# Designing a minibinder against UniProt Q56419

Target sequence (Q56419): MEGRTLEEVQEEVFKRHGVLVPKKELEDLAKALEEAGLLLTEKVEARLKEEEEKLKRERPMRLAGLSYPEGEREARAFLEAFRASYPGEGEEARVLLMPHLEPSRVPEVYGAALAALEKTPPPERIYLVGVAHRPLKEKAAALPVPFQTPFGPALPDLPALQALDALLPFELFNTPLAFREEHSLELPLFFLKGRFPEARVLPLLVARRSPELGEALKVVLRDFPGLLVLAVDLSHVGPRFGDTPLTRTLAEEARRRDLGFLERLAEGEPEAALAFLGANPTRIDGVEVVASLLPLLRERKGKVLAHRLDLEAPTLSAVGAGTLVL

Starting binder sequence: GDLIERLEELAEEVIRYLKEHGEEELAREIEEQIKDIIEALKSGDTESAIEILTELAETIARVLHRLGAPEELVQKVAWLIYDVARALGMSPEQFYEIAKRFARAIER

Folding the sequences together gives this model.
Amino acid sequence: MEGRTLEEVQEEVFKRHGVLVPKKELEDLAKALEEAGLLLTEKVEARLKEEEEKLKRERPMRLAGLSYPEGEREARAFLEAFRASYPGEGEEARVLLMPHLEPSRVPEVYGAALAALEKTPPPERIYLVGVAHRPLKEKAAALPVPFQTPFGPALPDLPALQALDALLPFELFNTPLAFREEHSLELPLFFLKGRFPEARVLPLLVARRSPELGEALKVVLRDFPGLLVLAVDLSHVGPRFGDTPLTRTLAEEARRRDLGFLERLAEGEPEAALAFLGANPTRIDGVEVVASLLPLLRERKGKVLAHRLDLEAPTLSAVGAGTLVL
Amino acid sequence: GDLIERLEELAEEVIRYLKEHGEEELAREIEEQIKDIIEALKSGDTESAIEILTELAETIARVLHRLGAPEELVQKVAWLIYDVARALGMSPEQFYEIAKRFARAIER
Repeated sequence: MEGRTLEEVQEEVFKRHGVLVPKKELEDLAKALEEAGLLLTEKVEARLKEEEEKLKRERPMRLAGLSYPEGEREARAFLEAFRASYPGEGEEARVLLMPHLEPSRVPEVYGAALAALEKTPPPERIYLVGVAHRPLKEKAAALPVPFQTPFGPALPDLPALQALDALLPFELFNTPLAFREEHSLELPLFFLKGRFPEARVLPLLVARRSPELGEALKVVLRDFPGLLVLAVDLSHVGPRFGDTPLTRTLAEEARRRDLGFLERLAEGEPEAALAFLGANPTRIDGVEVVASLLPLLRERKGKVLAHRLDLEAPTLSAVGAGTLVL
Repeated sequence: GDLIERLEELAEEVIRYLKEHGEEELAREIEEQIKDIIEALKSGDTESAIEILTELAETIARVLHRLGAPEELVQKVAWLIYDVARALGMSPEQFYEIAKRFARAIER
């Protein structure tokens, strides 16, 4: 309908169907559609403003009853089952890399994260850095409000968030709606809050590489010590992600790529880890997070605790997930 | 535009709480400091306003901690101080210092 006059539409209908629709009827129809579209737009905009105002006060659970249990008792049992799926021992983490993929798909990878948290002294605060799946106004954002969990609200560390904002060349509190459905924070937070119920949280999203964020966080972490969590997935391969259908060879290649990346991070060589991926056309979900946080990852050695390349059989695709302590 | 309005809101919230808890002398001292900030702003002396705010932020945090102020009030005060600091156009270092002093004065 765009780009055509009513006369052109009238002519097209006549050519195709042998019926001459009066111009007035076409004009009436166009006006009714326009009015309906305007009313729908106003309703959507009003709802979005209402949701944005709610998000300035709290972030409600979106995945309770879907990805994890809604009730606290059931949620604790869920954590225990996930820990049991990883038979190994963890190691103390100053930095933890963990997935945000659906937990039931990679239970031992989340179990490895829980094992690491068992060895980690309860932090005063957790810097939870996820991947923005919706556009942000800036390279990074935070939402300085309580995030609801089955274990109670995860309270924001407001002074640390304000200190971080002070050091950035942009306003950190910039896109509340991007947090509304952001599972890269909600899913890891369930596990983190369940293990560290007293820790405050700095819920951060990265949309694009921000060296400024890493430099600012290095300063803030010095004055506001805590656990740094990179909530990222690894390789995305197959048709769902614009690649050829997954084969056994491509899956083995993706697994080697994920492990090569994690191992270089574990050696304290984050630039080498990124360079290792540089010629790879397949994206790793967390590349922008790692690239932003280089000052916090350099020379910090650690260990890869777990990895899985999770097969999505219906789409002939896969997503990698790993647990790394530094 | 509403920098003075936010300063008056900060004063109102803190002073009300202090008076409710028998700290009338301290409430008066804080009220005077906020008035000093407002007067400095009216005279175009942003530098003095920043200095007073920096000391005031730490003082308010310390007092709220001592009195066991509810978290909701502490958060509200932290946001008011943040809004004032942003509107004053403080340097990154000045702004960071306020946030750090406030945080160190508030214990859990």

All structures and outcomes here are computed predictions, and none has been checked by experiment.

## Binder helices 4 and 5

Q: What does A78G + F95I do to the starting design?

A: Predicted binding is greatly improved, and this mutant becomes the baseline. In binder helix 4, Gly78 gives up alanine's contact with target Leu158 but keeps the backbone hydrogen bond to target Gln162. In helix 5, Ile95 rests against target Ala166, as phenylalanine did, while binder Arg86 gains a salt bridge to target Glu171. Smaller side chains may let the helices settle better, but neither mutation can be credited alone.

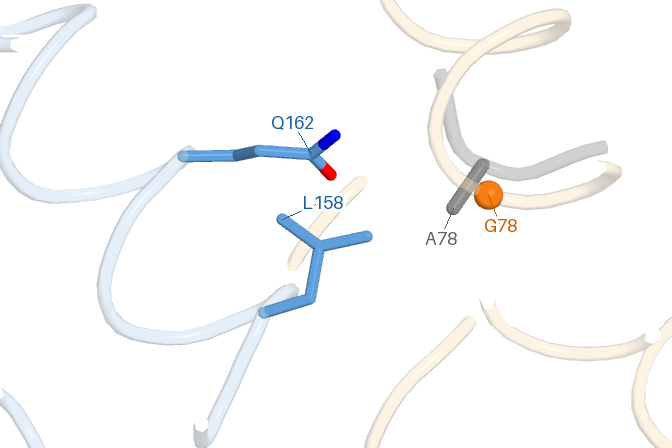
A78G beside target Leu158 and Gln162, with the old side chain gray, the new one orange and target residues blue. Here and below, any dashes link polar atoms that lie close in one sampled model; some don't hold up in repeat predictions, and the text doesn't count them.

Q: How does R86K + K100L compare with that baseline?

A: It scores below the baseline and is set aside. Binder Lys86 pairs with target Asp165 and Glu171, while Leu100 reaches target Phe224 but cannot form lysine's salt bridge to target Asp223. Binder Glu71 also loses its bridge to target Arg200, and Gly78 its backbone hydrogen bond. These polar losses may outweigh the gains.

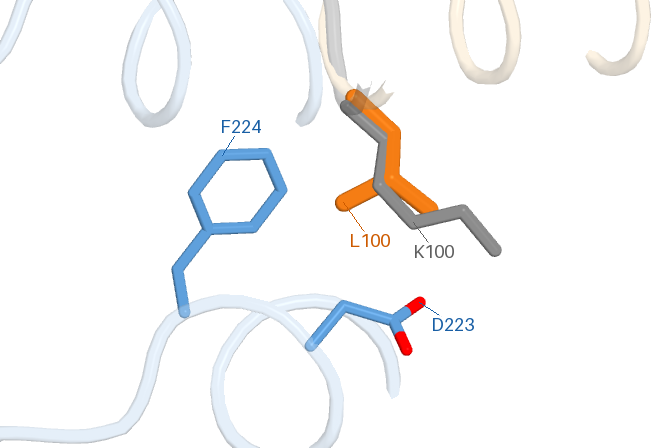
K100L with target Asp223 and Phe224.

## The start and middle of helix 4

Q: What happens with K76Y + G78A?

A: Predicted affinity is slightly lower, so the baseline stays. Binder position 76 has no lasting contact with the target as lysine or tyrosine. Ala78 restores the methyl contact with target Leu158, but the salt bridge from binder Glu71 to target Arg200 disappears, which may explain the dip.

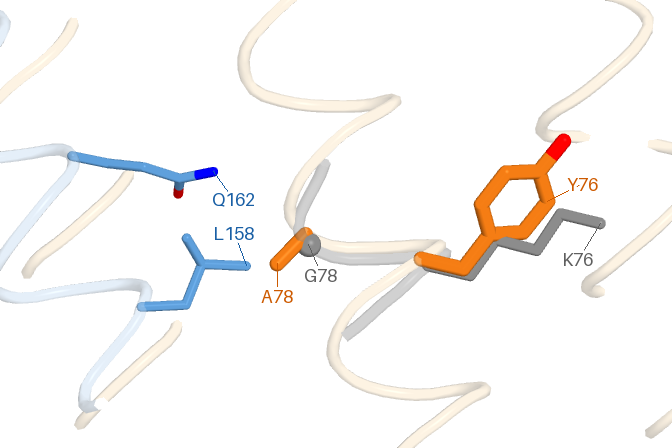
K76Y + G78A with target Leu158 and Gln162.

Q: How does A69W + E72R + G78A fare?

A: It comes out far behind in the prediction and is dropped. Binder Ala78 again touches target Leu158, while loop position 69 and helix position 72 make no sustained target contact before or after. The contacts do not explain so large a fall.

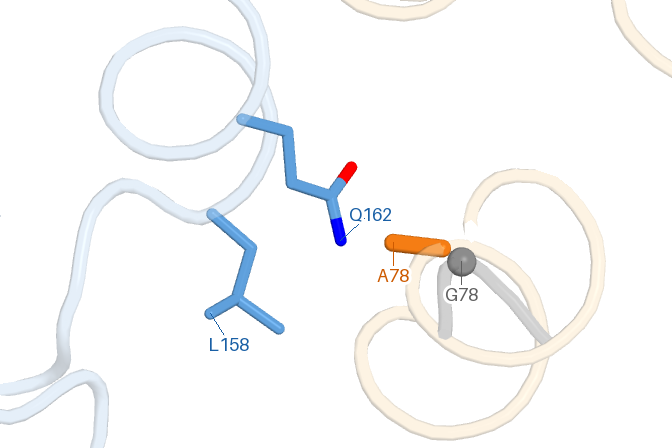
G78A next to target Leu158 and Gln162.

Q: What is the effect of E71D + P92M?

A: Predicted binding is sharply reduced, and neither mutation is kept. Binder Asp71 still touches target Leu155 but loses the salt bridge to target Arg200, plausibly because aspartate is one carbon shorter than glutamate. In helix 5, Met92 lies against target Leu167, whereas proline only grazed target Ala166. Binder Tyr82 also loses its hydrogen bond to the backbone of target Gln162. Either mutation could be responsible.

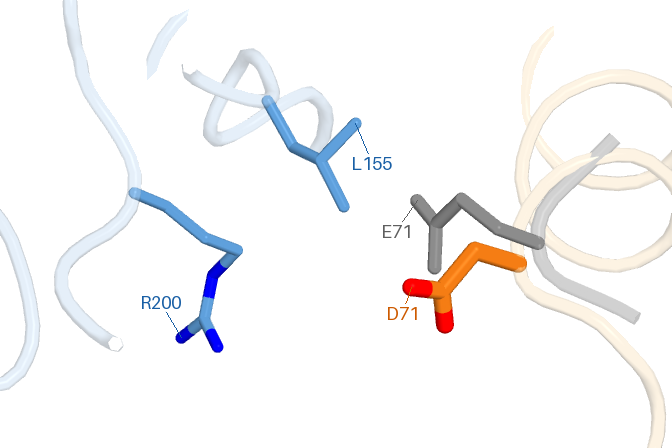
E71D with target Leu155 and Arg200.

## The end of helix 5 and position 78

Q: What does E107W do?

A: The mutant scores slightly above the baseline and replaces it. At the end of binder helix 5, Glu107 only brushed target Glu124. Trp107 lies against target Pro159 and Arg200 and forms a hydrogen bond with target Asp157, while binder Phe102 also meets Pro159. The indole offers a broad face and a hydrogen bond donor, which probably suit this patch better than a negative charge near the target's acids.

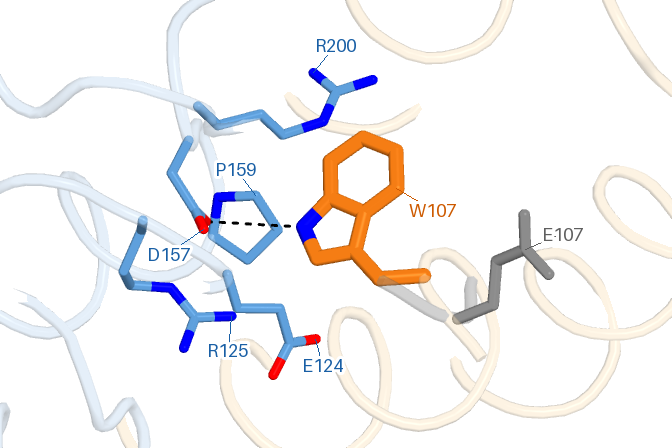
E107W among target Glu124, Arg125, Asp157, Pro159 and Arg200.

Q: What about G78A by itself?

A: Predicted binding is essentially unchanged, so Gly78 stays. Alanine regains the contact with target Leu158, while binder Ala99 loses its contact with target Pro159. The methyl group thus seems dispensable. This hints that F95I mattered more in the first mutant, although the background differs.

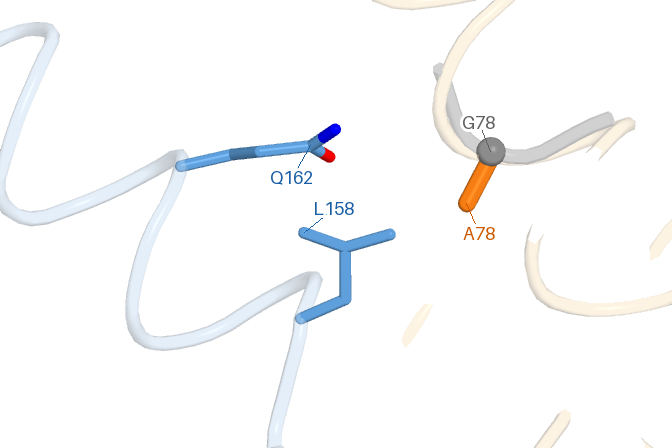
G78A with target Leu158 and Gln162.

Q: Where does G78A + D83Y + W107E land?

A: It comes out behind in the prediction and is discarded. Binder Glu107 forms a salt bridge with target Arg125, but gives up tryptophan's contacts and sits near the like charges of target Glu124 and Asp157. Ala78 keeps the backbone hydrogen bond, and position 83 has no lasting target contact either way. Lost packing and charge repulsion probably contribute.

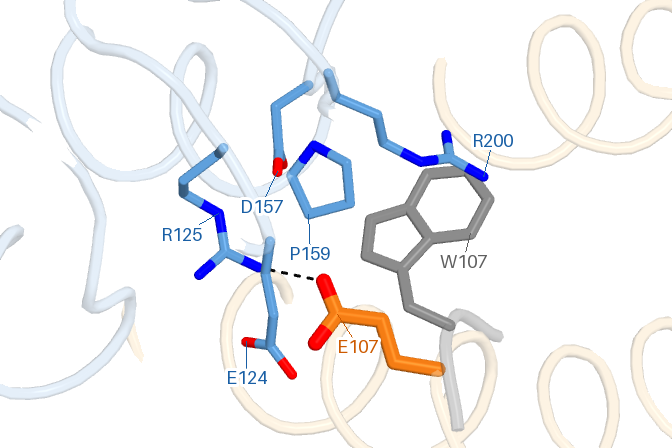
W107E among target Glu124, Arg125, Asp157, Pro159 and Arg200.

Q: And G78A + I106R + W107E?

A: By the model, this mutant is slightly less likely to bind, and the baseline stands. Unlike isoleucine, binder Arg106 reaches target Pro159, but it brings a positive charge close to target Arg200. Glu107 again sits near target Glu124. Binder Arg104 gains a salt bridge and a hydrogen bond with target Asp223, which may partly offset the repulsion and the missing tryptophan.

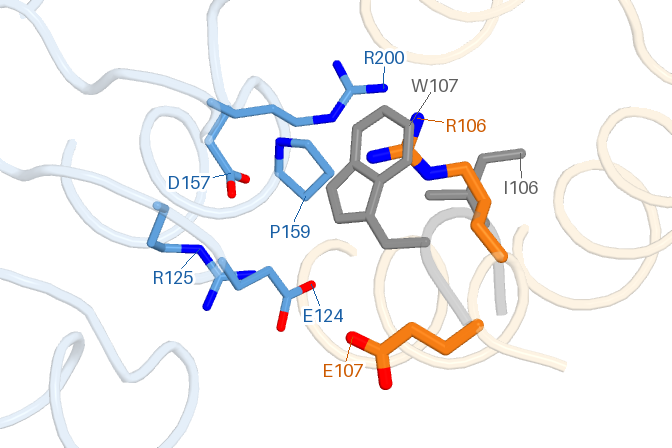
I106R + W107E with target Glu124, Arg125, Asp157, Pro159 and Arg200.

Q: What follows from G78A + I98F + W107E?

A: Predicted affinity is much lower, and nothing is carried forward. Binder Glu107 again trades tryptophan's packing for a bridge to target Arg125, close to target Glu124. Neither isoleucine nor phenylalanine at binder position 98 holds a target contact. The contacts leave the size of the drop unexplained, though the larger ring might disturb the binder's own packing.

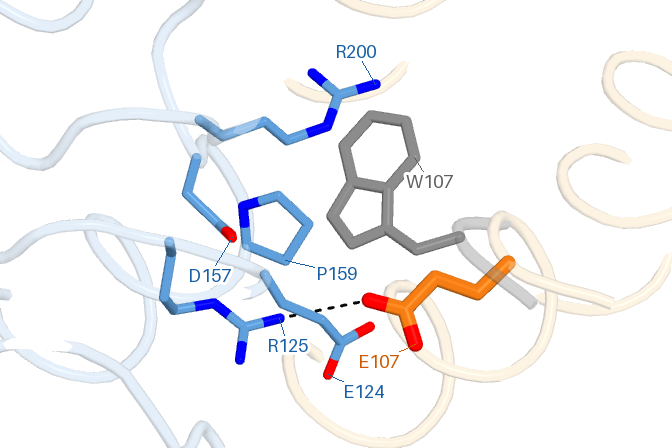
W107E beside target Glu124, Arg125, Asp157, Pro159 and Arg200.

## Along helix 5 and the ends of helix 4

Q: How does A87R + R104K perform?

A: It scores about level with the baseline, which is retained. Binder Arg104 only skimmed target Asp223, and Lys104 has no persistent target partner, nor does position 87 in either form. Binder Arg86 gains a salt bridge to target Asp165 without evident benefit.

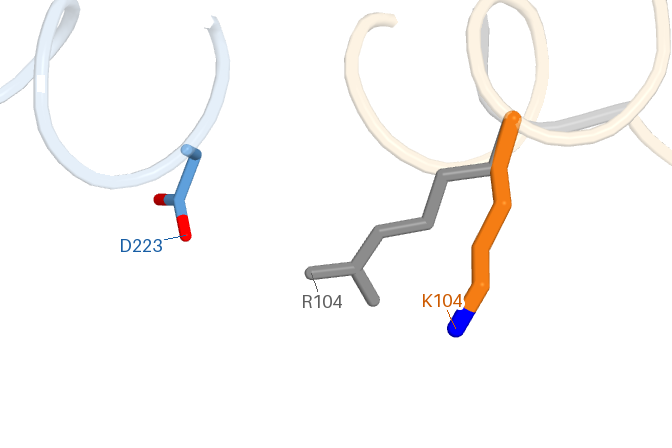
R104K with target Asp223.

Q: What does E72D + A99S + A103S bring?

A: It comes out slightly ahead in the prediction and becomes the baseline. The helix 5 serines keep the alanines' contacts: Ser99 with target Pro159 and Ala163, and Ser103 with target Pro159 and Phe224. Serine seems small enough to fit this close approach. Binder position 72 still does not engage the target. Binder Arg86 gains the bridge to target Asp165, while Trp107 loses its hydrogen bond to target Asp157. No single mutation clearly accounts for the gain.

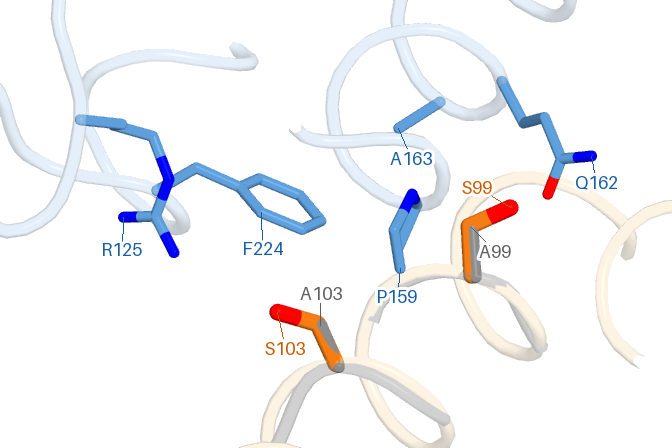
A99S + A103S with target Arg125, Pro159, Gln162, Ala163 and Phe224.

## Helix 4 and positions outside the contact surface

Q: What is the result of G78S + I81V + A87R?

A: Predicted affinity is about the same, and the baseline stays. Binder Ser78 keeps the backbone hydrogen bond to target Gln162, adds one from its hydroxyl and touches target Leu158. Positions 81 and 87 form no lasting target contacts before or after. Extra contacts at position 78 again bring no apparent advantage.

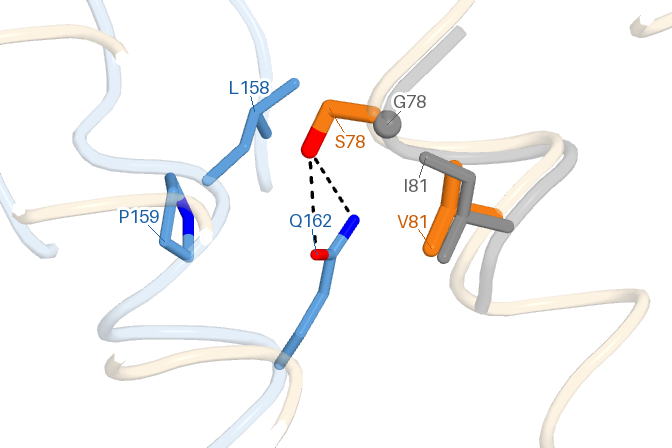
G78S + I81V with target Leu158, Pro159 and Gln162.

Q: How does K19E + V84I + E97D compare?

A: Predicted binding is practically unchanged, and the mutations are not adopted. These binder positions, in helices 1, 4 and 5 respectively, hold no target contact with either side chain, which may explain their tolerance. Binder Gln75 gains a contact with target Leu158, while Arg86 loses its bridge to target Asp165.

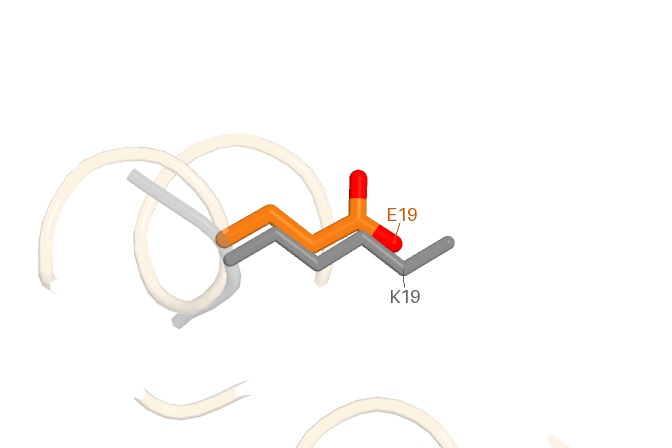
K19E, with no target residue near enough to be drawn.

## The whole interface

The best design carries E72D + A78G + F95I + A99S + A103S + E107W. It scores far above the start, and its interface is predicted with confidence.

Its sequence: GDLIERLEELAEEVIRYLKEHGEEELAREIEEQIKDIIEALKSGDTESAIEILTELAETIARVLHRLGAPEDLVQKVGWLIYDVARALGMSPEQIYEISKRFSRAIWR

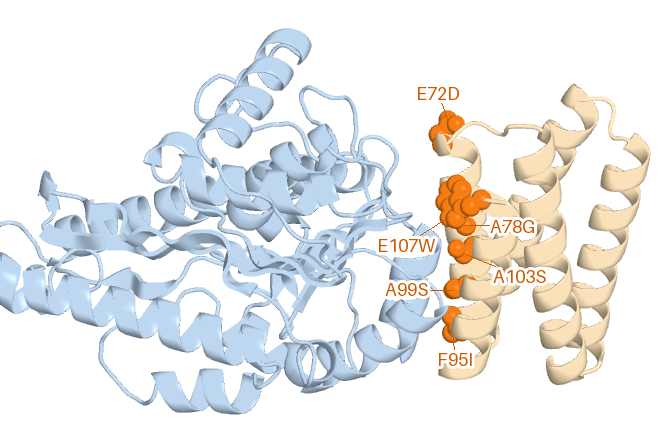
The final complex, with the target pale blue, the binder pale orange and side chains that differ from the start as orange spheres.

The predictions favor a binder that lays aromatic side chains from helices 4 and 5 across the target. Binder Trp79 covers target Pro144, Leu158 and Phe173. Tyr82 forms hydrogen bonds with target Gln162 and Asp165. Tyr96 sits among target Ala163, Leu167, Val220 and Phe224, with hydrogen bonds to target Asp223 and the Val219 backbone. These aromatics are never mutated, so their importance is inferred from contacts.

Around them, the favored binder has complementary charges: Glu71 for target Arg200, Arg86 for target Asp165 and Glu171, and Lys100 beside target Asp223. It places a hydrophobic isoleucine at 95 against target Ala166, small residues at 99 and 103 against target Pro159, and, for a slight gain, tryptophan at 107 against target Arg200. Binder position 78 appears to accept glycine, alanine or serine.

The predictions lean against glutamate at 107 near the target's acids. Shortening binder Glu71, removing the charge of Lys100 and adding bulk at 69 or 98 also look risky, though each appears only alongside other mutations.